# Mutations in a minibinder against a DUF192 domain-containing protein

The target was a DUF192 domain-containing protein from Spirochaetaceae.

Target sequence: MPRILIFLLFLISSCSASDNNFSTIQIGDLTFRVEIAETAESRRQGLMNRKSLPSDEGMLFIFEQEQKMSFWMKNTSIPLSIAYISKAGIIREIYKMKPFSEKTVSSRTSVLYALEVNDGFFERHGIKEGDKVQFSP

Starting binder sequence: MTLLERLRRHFSPLGADFLEALAREGFDVEAVLESRNPPALDTEDPDEVYENAVNYLNQFGEGEEVAEAFRRFIRRRRQ

Predicted complex (target, then binder):
Amino acid sequence: MPRILIFLLFLISSCSASDNNFSTIQIGDLTFRVEIAETAESRRQGLMNRKSLPSDEGMLFIFEQEQKMSFWMKNTSIPLSIAYISKAGIIREIYKMKPFSEKTVSSRTSVLYALEVNDGFFERHGIKEGDKVQFSP
Amino acid sequence: MTLLERLRRHFSPLGADFLEALAREGFDVEAVLESRNPPALDTEDPDEVYENAVNYLNQFGEGEEVAEAFRRFIRRRRQ
Repeated sequence: MPRILIFLLFLISSCSASDNNFSTIQIGDLTFRVEIAETAESRRQGLMNRKSLPSDEGMLFIFEQEQKMSFWMKNTSIPLSIAYISKAGIIREIYKMKPFSEKTVSSRTSVLYALEVNDGFFERHGIKEGDKVQFSP
Repeated sequence: MTLLERLRRHFSPLGADFLEALAREGFDVEAVLESRNPPALDTEDPDEVYENAVNYLNQFGEGEEVAEAFRRFIRRRRQ
């Protein structure tokens, strides 16, 4: 009886659609959905070959340890901005990235996360360097 | 265009030379050129090249092999 009940609760919890490839993050009063890139393959792919990104969504890249990161816009048609975010959730650096550019956009500090959003998103919402990100609001 | 010439377009001379050395040792450096997040090798600081390459390849379980390859690479450059 207890083993069957625990197994069923785990299966029900595993069927939650919010935990597959998406999560919700919060910056200030803004709460929005992000697609999660936390495997080597999903990080390598990123937003390549995508035609659009919903205006209220982003992609959150999660690495296994703090490191300096580098991104470029190879095969990437969507105009994007990137935020490099420390392990503590502090936005350290924000950059705009030009579609199809192969110039590296590297972090100056070691960070654990990168957040990509549509170009103009950070400005529209008043998000700036020093702001704190909550990854599991 | 040679692999080194392609790498030199994006990375520092030291970073590009190390990536080419990794390619000669059988690492898949072409995958780096097709990635959204290449390793942060736009530096001439050998300690940063080492750290950033190891961190990048750790995601594939290859960090120790890269560390050994870096030691060989530095030794050869002193010759």

All structures were modeled, so every effect on binding described here is a prediction rather than a measurement.

## Design 1: L33H+Q59K

L33H+Q59K ranked far worse than the starting binder. Binder Leu33, in helix 3, had made a backbone hydrogen bond to target Lys74, while Gln59, in helix 4, had rested against target Ala40 and hydrogen-bonded to Arg43. Lysine may have been repelled by that arginine, but the mutant could not be placed reliably, and neither mutation was tested alone.

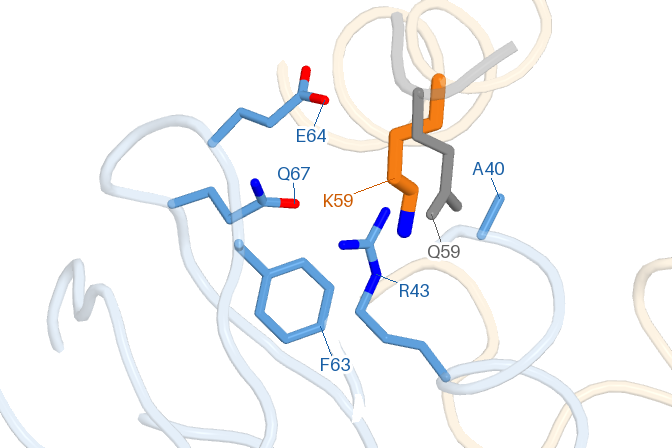
Q59K near target Ala40, Arg43 and Glu64, with the old side chain gray, the new one orange and target residues blue. Each close-up shows one of several predicted models, with close polar atoms joined by dashes; the text goes by what most predictions agree on, which may be fewer bonds.

## Design 2: N37I+E68R

N37I+E68R was predicted to improve binding and became the running best. In the binder's loop, Asn37 had contacted target Arg43 and Phe71; isoleucine kept both and also reached Phe61 and Phe63. Binder position 68, in helix 5, had no consistent target contact before or after. A hydrophobic fit among the phenylalanines was the likelier explanation, although N37I was not isolated.

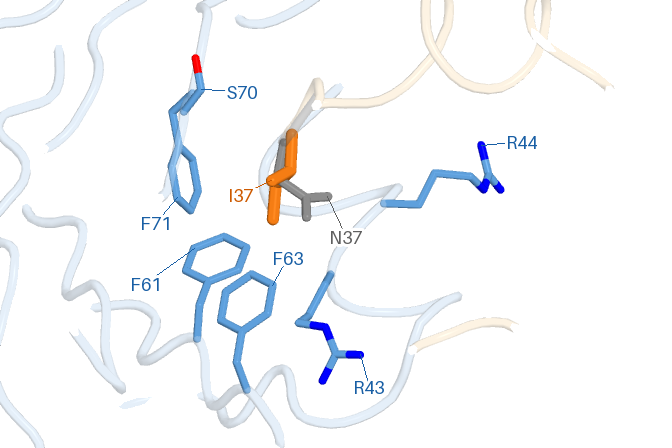
N37I with target Arg43, Phe61, Phe63 and Phe71.

## Design 3: E34N+P39Q

With E34N+P39Q, predicted affinity fell sharply. Binder Glu34 in helix 3 and Pro39 in the loop had only grazed the target. Asn34 gained a hydrogen bond to target Lys74 and the Gln39 backbone gained one to Ser70, but binder Ile37 lost target Phe61. Giving up a negative charge or proline's rigidity may have outweighed the new bonds.

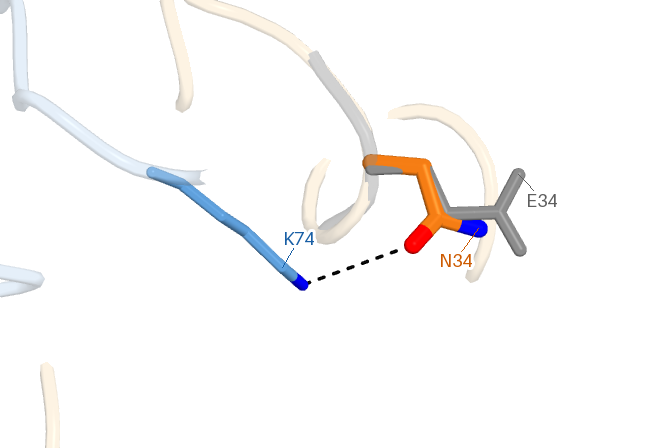
E34N beside target Lys74.

## Design 4: A40Q

A40Q was expected to be a much weaker binder than the running best. The loop alanine had sat against target Lys68; glutamine kept that contact and hydrogen-bonded to Ser70 and the Met69 backbone. However, binder His10, Asp42 and Glu48 lost their polar links to target Glu102, Ser106 and Lys68, respectively, suggesting that the larger side chain shifted the binder.

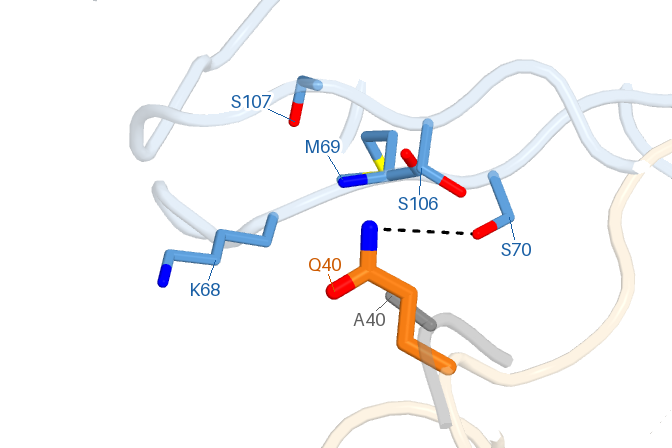
A40Q with target Lys68, Met69, Ser70 and Ser106.

## Design 5: R36H+F60V

R36H+F60V was predicted to impair binding severely. Binder Arg36, in the loop, had formed a salt bridge with target Glu116 and backbone hydrogen bonds with Arg44 and Trp72. Histidine preserved the backbone pairing but offered Glu116 only a hydrogen bond. In helix 4, Val60 retained little of Phe60's contact with target Ala40. Either loss could have contributed.

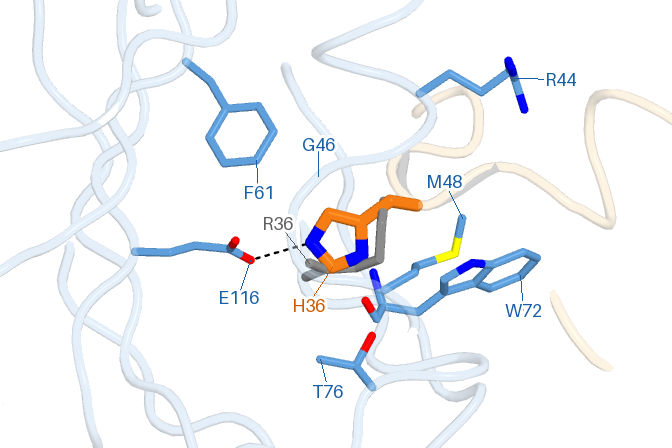
R36H with target Arg44, Met48, Trp72 and Glu116.

## Design 6: E34D

E34D left predicted affinity essentially unchanged and was not kept. Binder Glu34 had brushed target Met48 and Lys74, and aspartate brushed Arg44 and Met48. The result was consistent with conserving charge at a lightly engaged position.

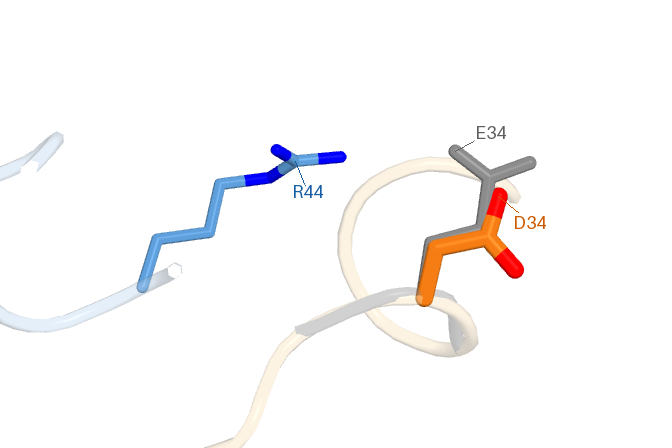
E34D near target Arg44, with the old binder overlaid on the new pose.

## Design 7: P39S+N58Y

P39S+N58Y ranked far below the running best. Binder Pro39 had made only marginal contact with target Ser70, as had Asn58, in helix 4, with target Gln65. No dependable bound arrangement emerged, so contacts could not explain the drop. As in design 3, removing proline may have loosened the loop.

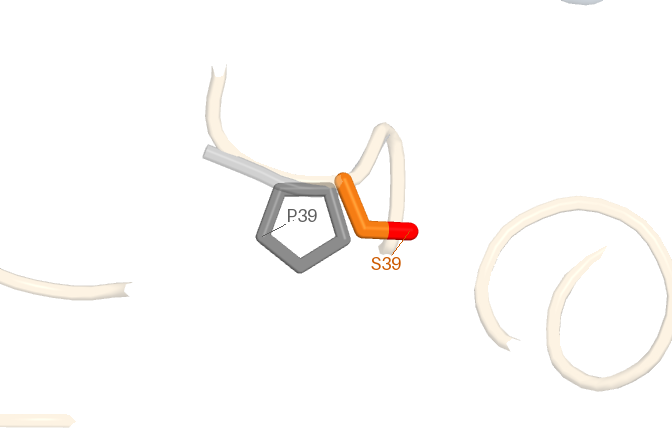
P39S overlaid on the earlier design's pose, with no target residue close enough to draw.

## Design 8: R36F

R36F lowered predicted affinity. Phenylalanine made broad contact with the target, including Met48, Phe61 and Phe71, but lacked arginine's salt bridge to Glu116 and hydrogen bonds to Trp72. Aromatic packing apparently did not fully replace those polar interactions.

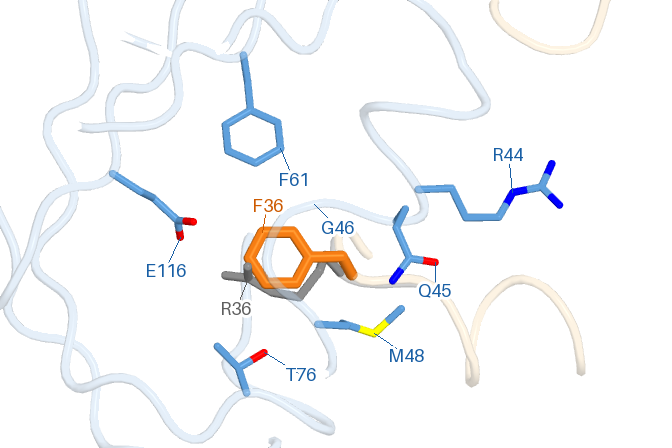
R36F with target Met48, Phe61, Thr76 and Glu116.

## Design 9: S35K

Predicted affinity dropped steeply with S35K. This binder loop position kept its backbone hydrogen bond to target Trp72, and lysine added contact with target Arg44. Bringing positive charges together may have been costly, though no lost contact accounted for the result.

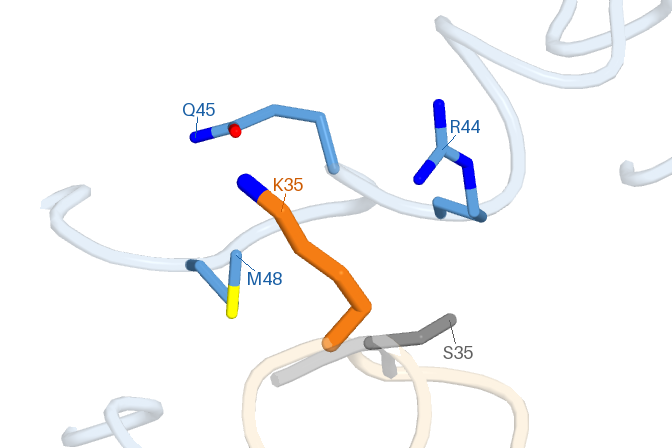
S35K with target Arg44, Gln45 and Met48.

## Design 10: P38L

P38L was expected to be a stronger binder and was carried forward. The loop proline had lain against target Ser70, Phe71 and Trp72. Leucine stayed against Trp72 and formed a backbone-to-backbone hydrogen bond with Ser70. Proline has no amide hydrogen to donate, so supplying one plausibly helped the loop pair with the target. Binder Glu34 also gained a salt bridge to target Lys74, and binder Ser35 met target Arg44.

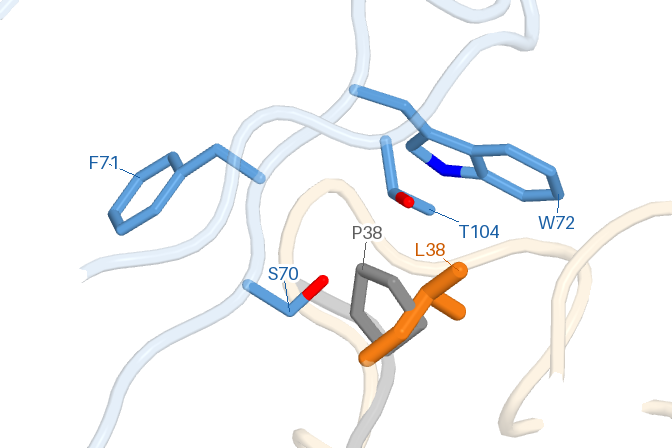
P38L with target Ser70, Phe71, Trp72 and Thr104.

## Design 11: L33M+L38M

L33M+L38M ranked about level with the new running best and was not retained. The methionines preserved the leucines' backbone bonds to target Lys74 and Ser70, and Met38 touched target Thr104 as well as Trp72. Both positions seemed to tolerate a hydrophobic side chain of similar size.

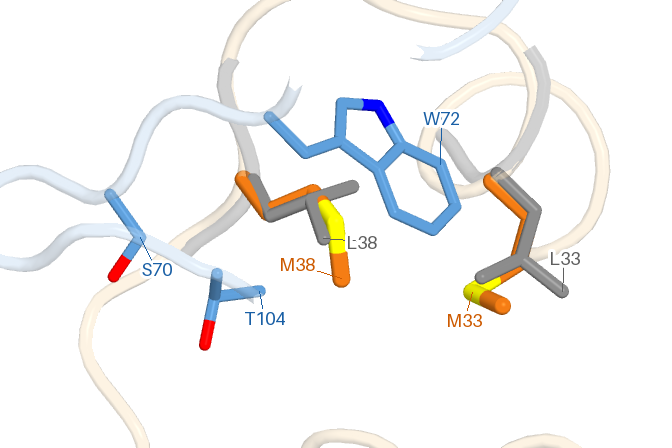
L33M+L38M with target Ser70, Trp72 and Thr104.

## Design 12: L33V+S35E

L33V+S35E was predicted to impair binding greatly. Binder Leu33 and Ser35 had bonded through their backbones to target Lys74 and Trp72, but the mutant's position on the target was uncertain. Valine's poor fit to helices, or a longer side chain at position 35, might have disturbed this segment.

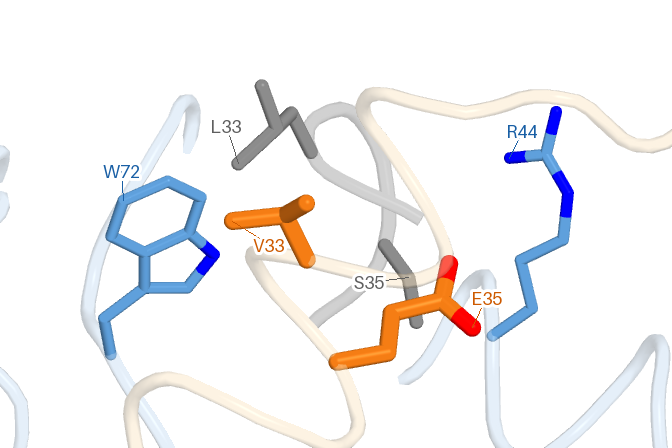
L33V+S35E overlaid on the earlier design's pose, with target Arg44 and Trp72.

## Design 13: R36L

R36L ranked much worse than the running best. Binder Arg36 had hydrogen-bonded to target Thr76 and paired with Glu116, neither of which a leucine side chain can do. That loss was a plausible cause, although there was no trustworthy complex to inspect.

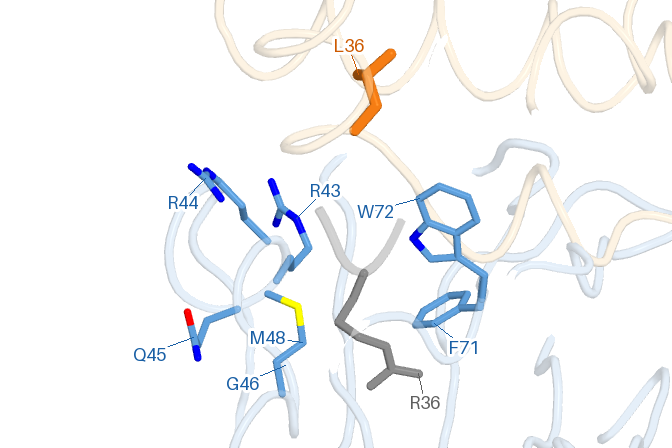
R36L overlaid on the earlier design's pose, with target Arg44, Met48 and Trp72.

## Design 14: R36Q+Y56T

R36Q+Y56T was expected to be a far weaker binder. Binder Tyr56, in helix 4, had only skimmed target Gln67, whereas Arg36 had been extensively engaged. The mutant could not be positioned with confidence. Losing the charge that complemented target Glu116 fitted the other Arg36 replacements, but Y56T may also have mattered.

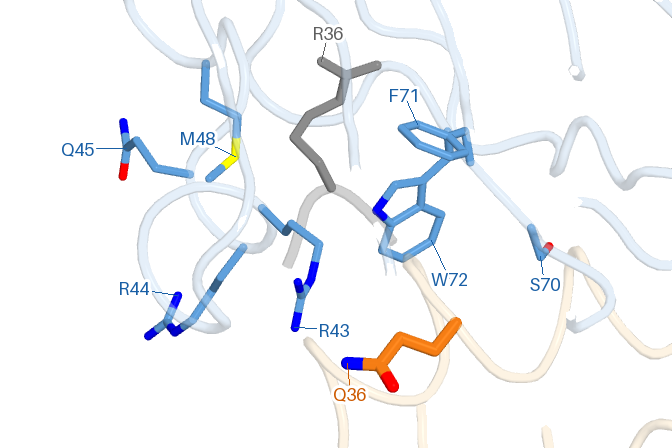
R36Q overlaid on the earlier design's pose, with target Arg44, Met48 and Trp72.

## Design 15: E34D+L57Y

Predicted affinity rose with E34D+L57Y, which became the running best. Binder Asp34 kept glutamate's salt bridge to target Lys74 and added a backbone hydrogen bond to Arg44. Position 57, in helix 4, made no persistent target contact as either residue. Elsewhere, binder Leu38 gained packing against target Ser70 and Phe71, and the binder's Tyr56 backbone bonded to target Gln67. E34D alone had been neutral before P38L was adopted, so the gain could have reflected the altered loop, an indirect effect of Tyr57, or both.

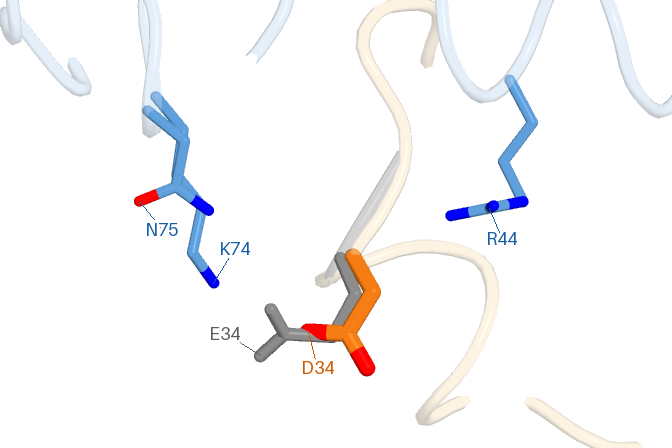
E34D with target Arg44, Lys74 and Asn75.

## Design 16: A40I

A40I caused a large fall in predicted affinity. Isoleucine kept alanine's contacts with target Lys68 and Met69 and added Ser70. Binder Ile37 traded target Met69 for Phe63, while binder Leu38 lost its packing against target Ser70 and Phe71. As with glutamine, extra bulk here appeared to displace other parts of the interface.

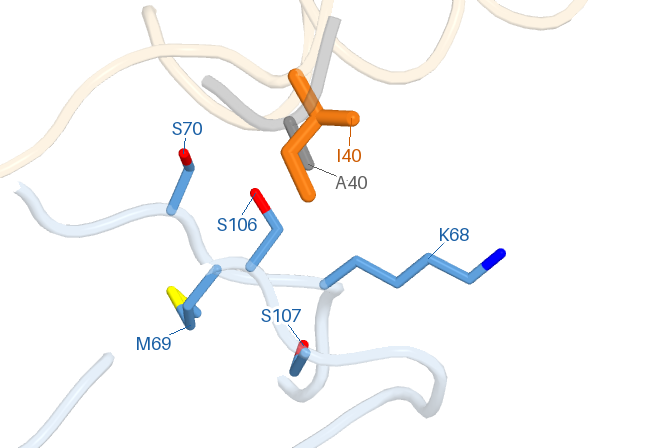
A40I with target Lys68, Met69, Ser70 and Ser106.

## Design 17: L33F+L38A

L33F+L38A ranked worse than the running best. Both binder positions kept their backbone hydrogen bonds, and Phe33 reached target Trp72, but Ala38 lacked leucine's packing against Ser70, Phe71 and Trp72. Binder Asp34 also lost its salt bridge to target Lys74, and Ile37 lost target Phe61 and Met69. Reduced loop packing was a possible cause, though the mutations were not separated.

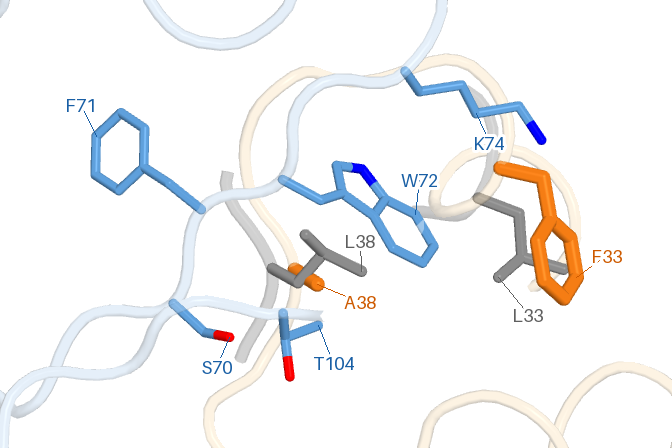
L33F+L38A with target Ser70, Phe71, Trp72 and Lys74.

## E34D+N37I+P38L+L57Y+E68R

Design 15 was the overall best and ranked far better than the starting binder, with a confidently modeled interface. It carried N37I+E68R, P38L and E34D+L57Y.

Final binder sequence: MTLLERLRRHFSPLGADFLEALAREGFDVEAVLDSRILPALDTEDPDEVYENAVNYYNQFGEGEEVARAFRRFIRRRRQ

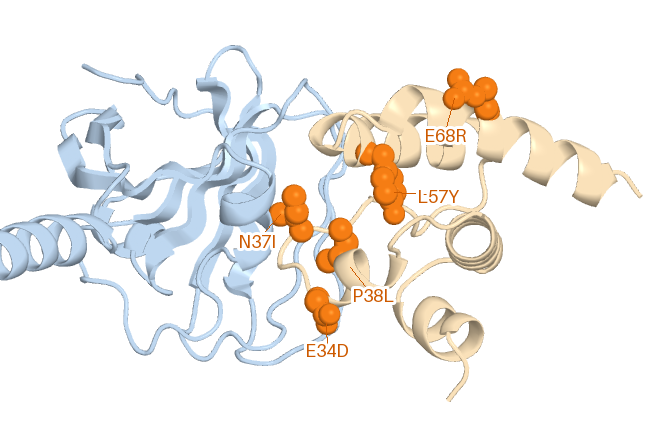
The whole final complex, with the target pale blue, the binder pale orange and side chains that differ from the start as orange spheres.

## What the predictions favored

The predictions favored an interface centered on binder residues 33 to 40, with backbone hydrogen bonds to target Arg44, Ser70, Trp72 and Lys74. Position 36 called for arginine, paired with target Glu116; every design that replaced it ranked worse. The best design placed hydrophobic Ile37 against target Phe61, Met69 and Phe71, and an acidic residue at 34 beside target Lys74. Position 38 suited leucine, or apparently methionine, combining a free backbone amide with enough bulk to reach target Trp72. Binder His10, Asp42 and helix 4 supplied supporting contacts, including Glu48 with target Lys68 and Gln59 with target Arg43.

The predictions argued against enlarging binder Ala40 or putting lysine at 35. Glutamate at 35, histidine or valine at 33, and replacements of Pro39 also appeared unfavorable, but were tested only alongside other mutations. Added local contacts often failed to raise predicted affinity when existing interactions were lost, so the favored binder combined hydrophobic packing with intact backbone bonds and the Arg36 salt bridge.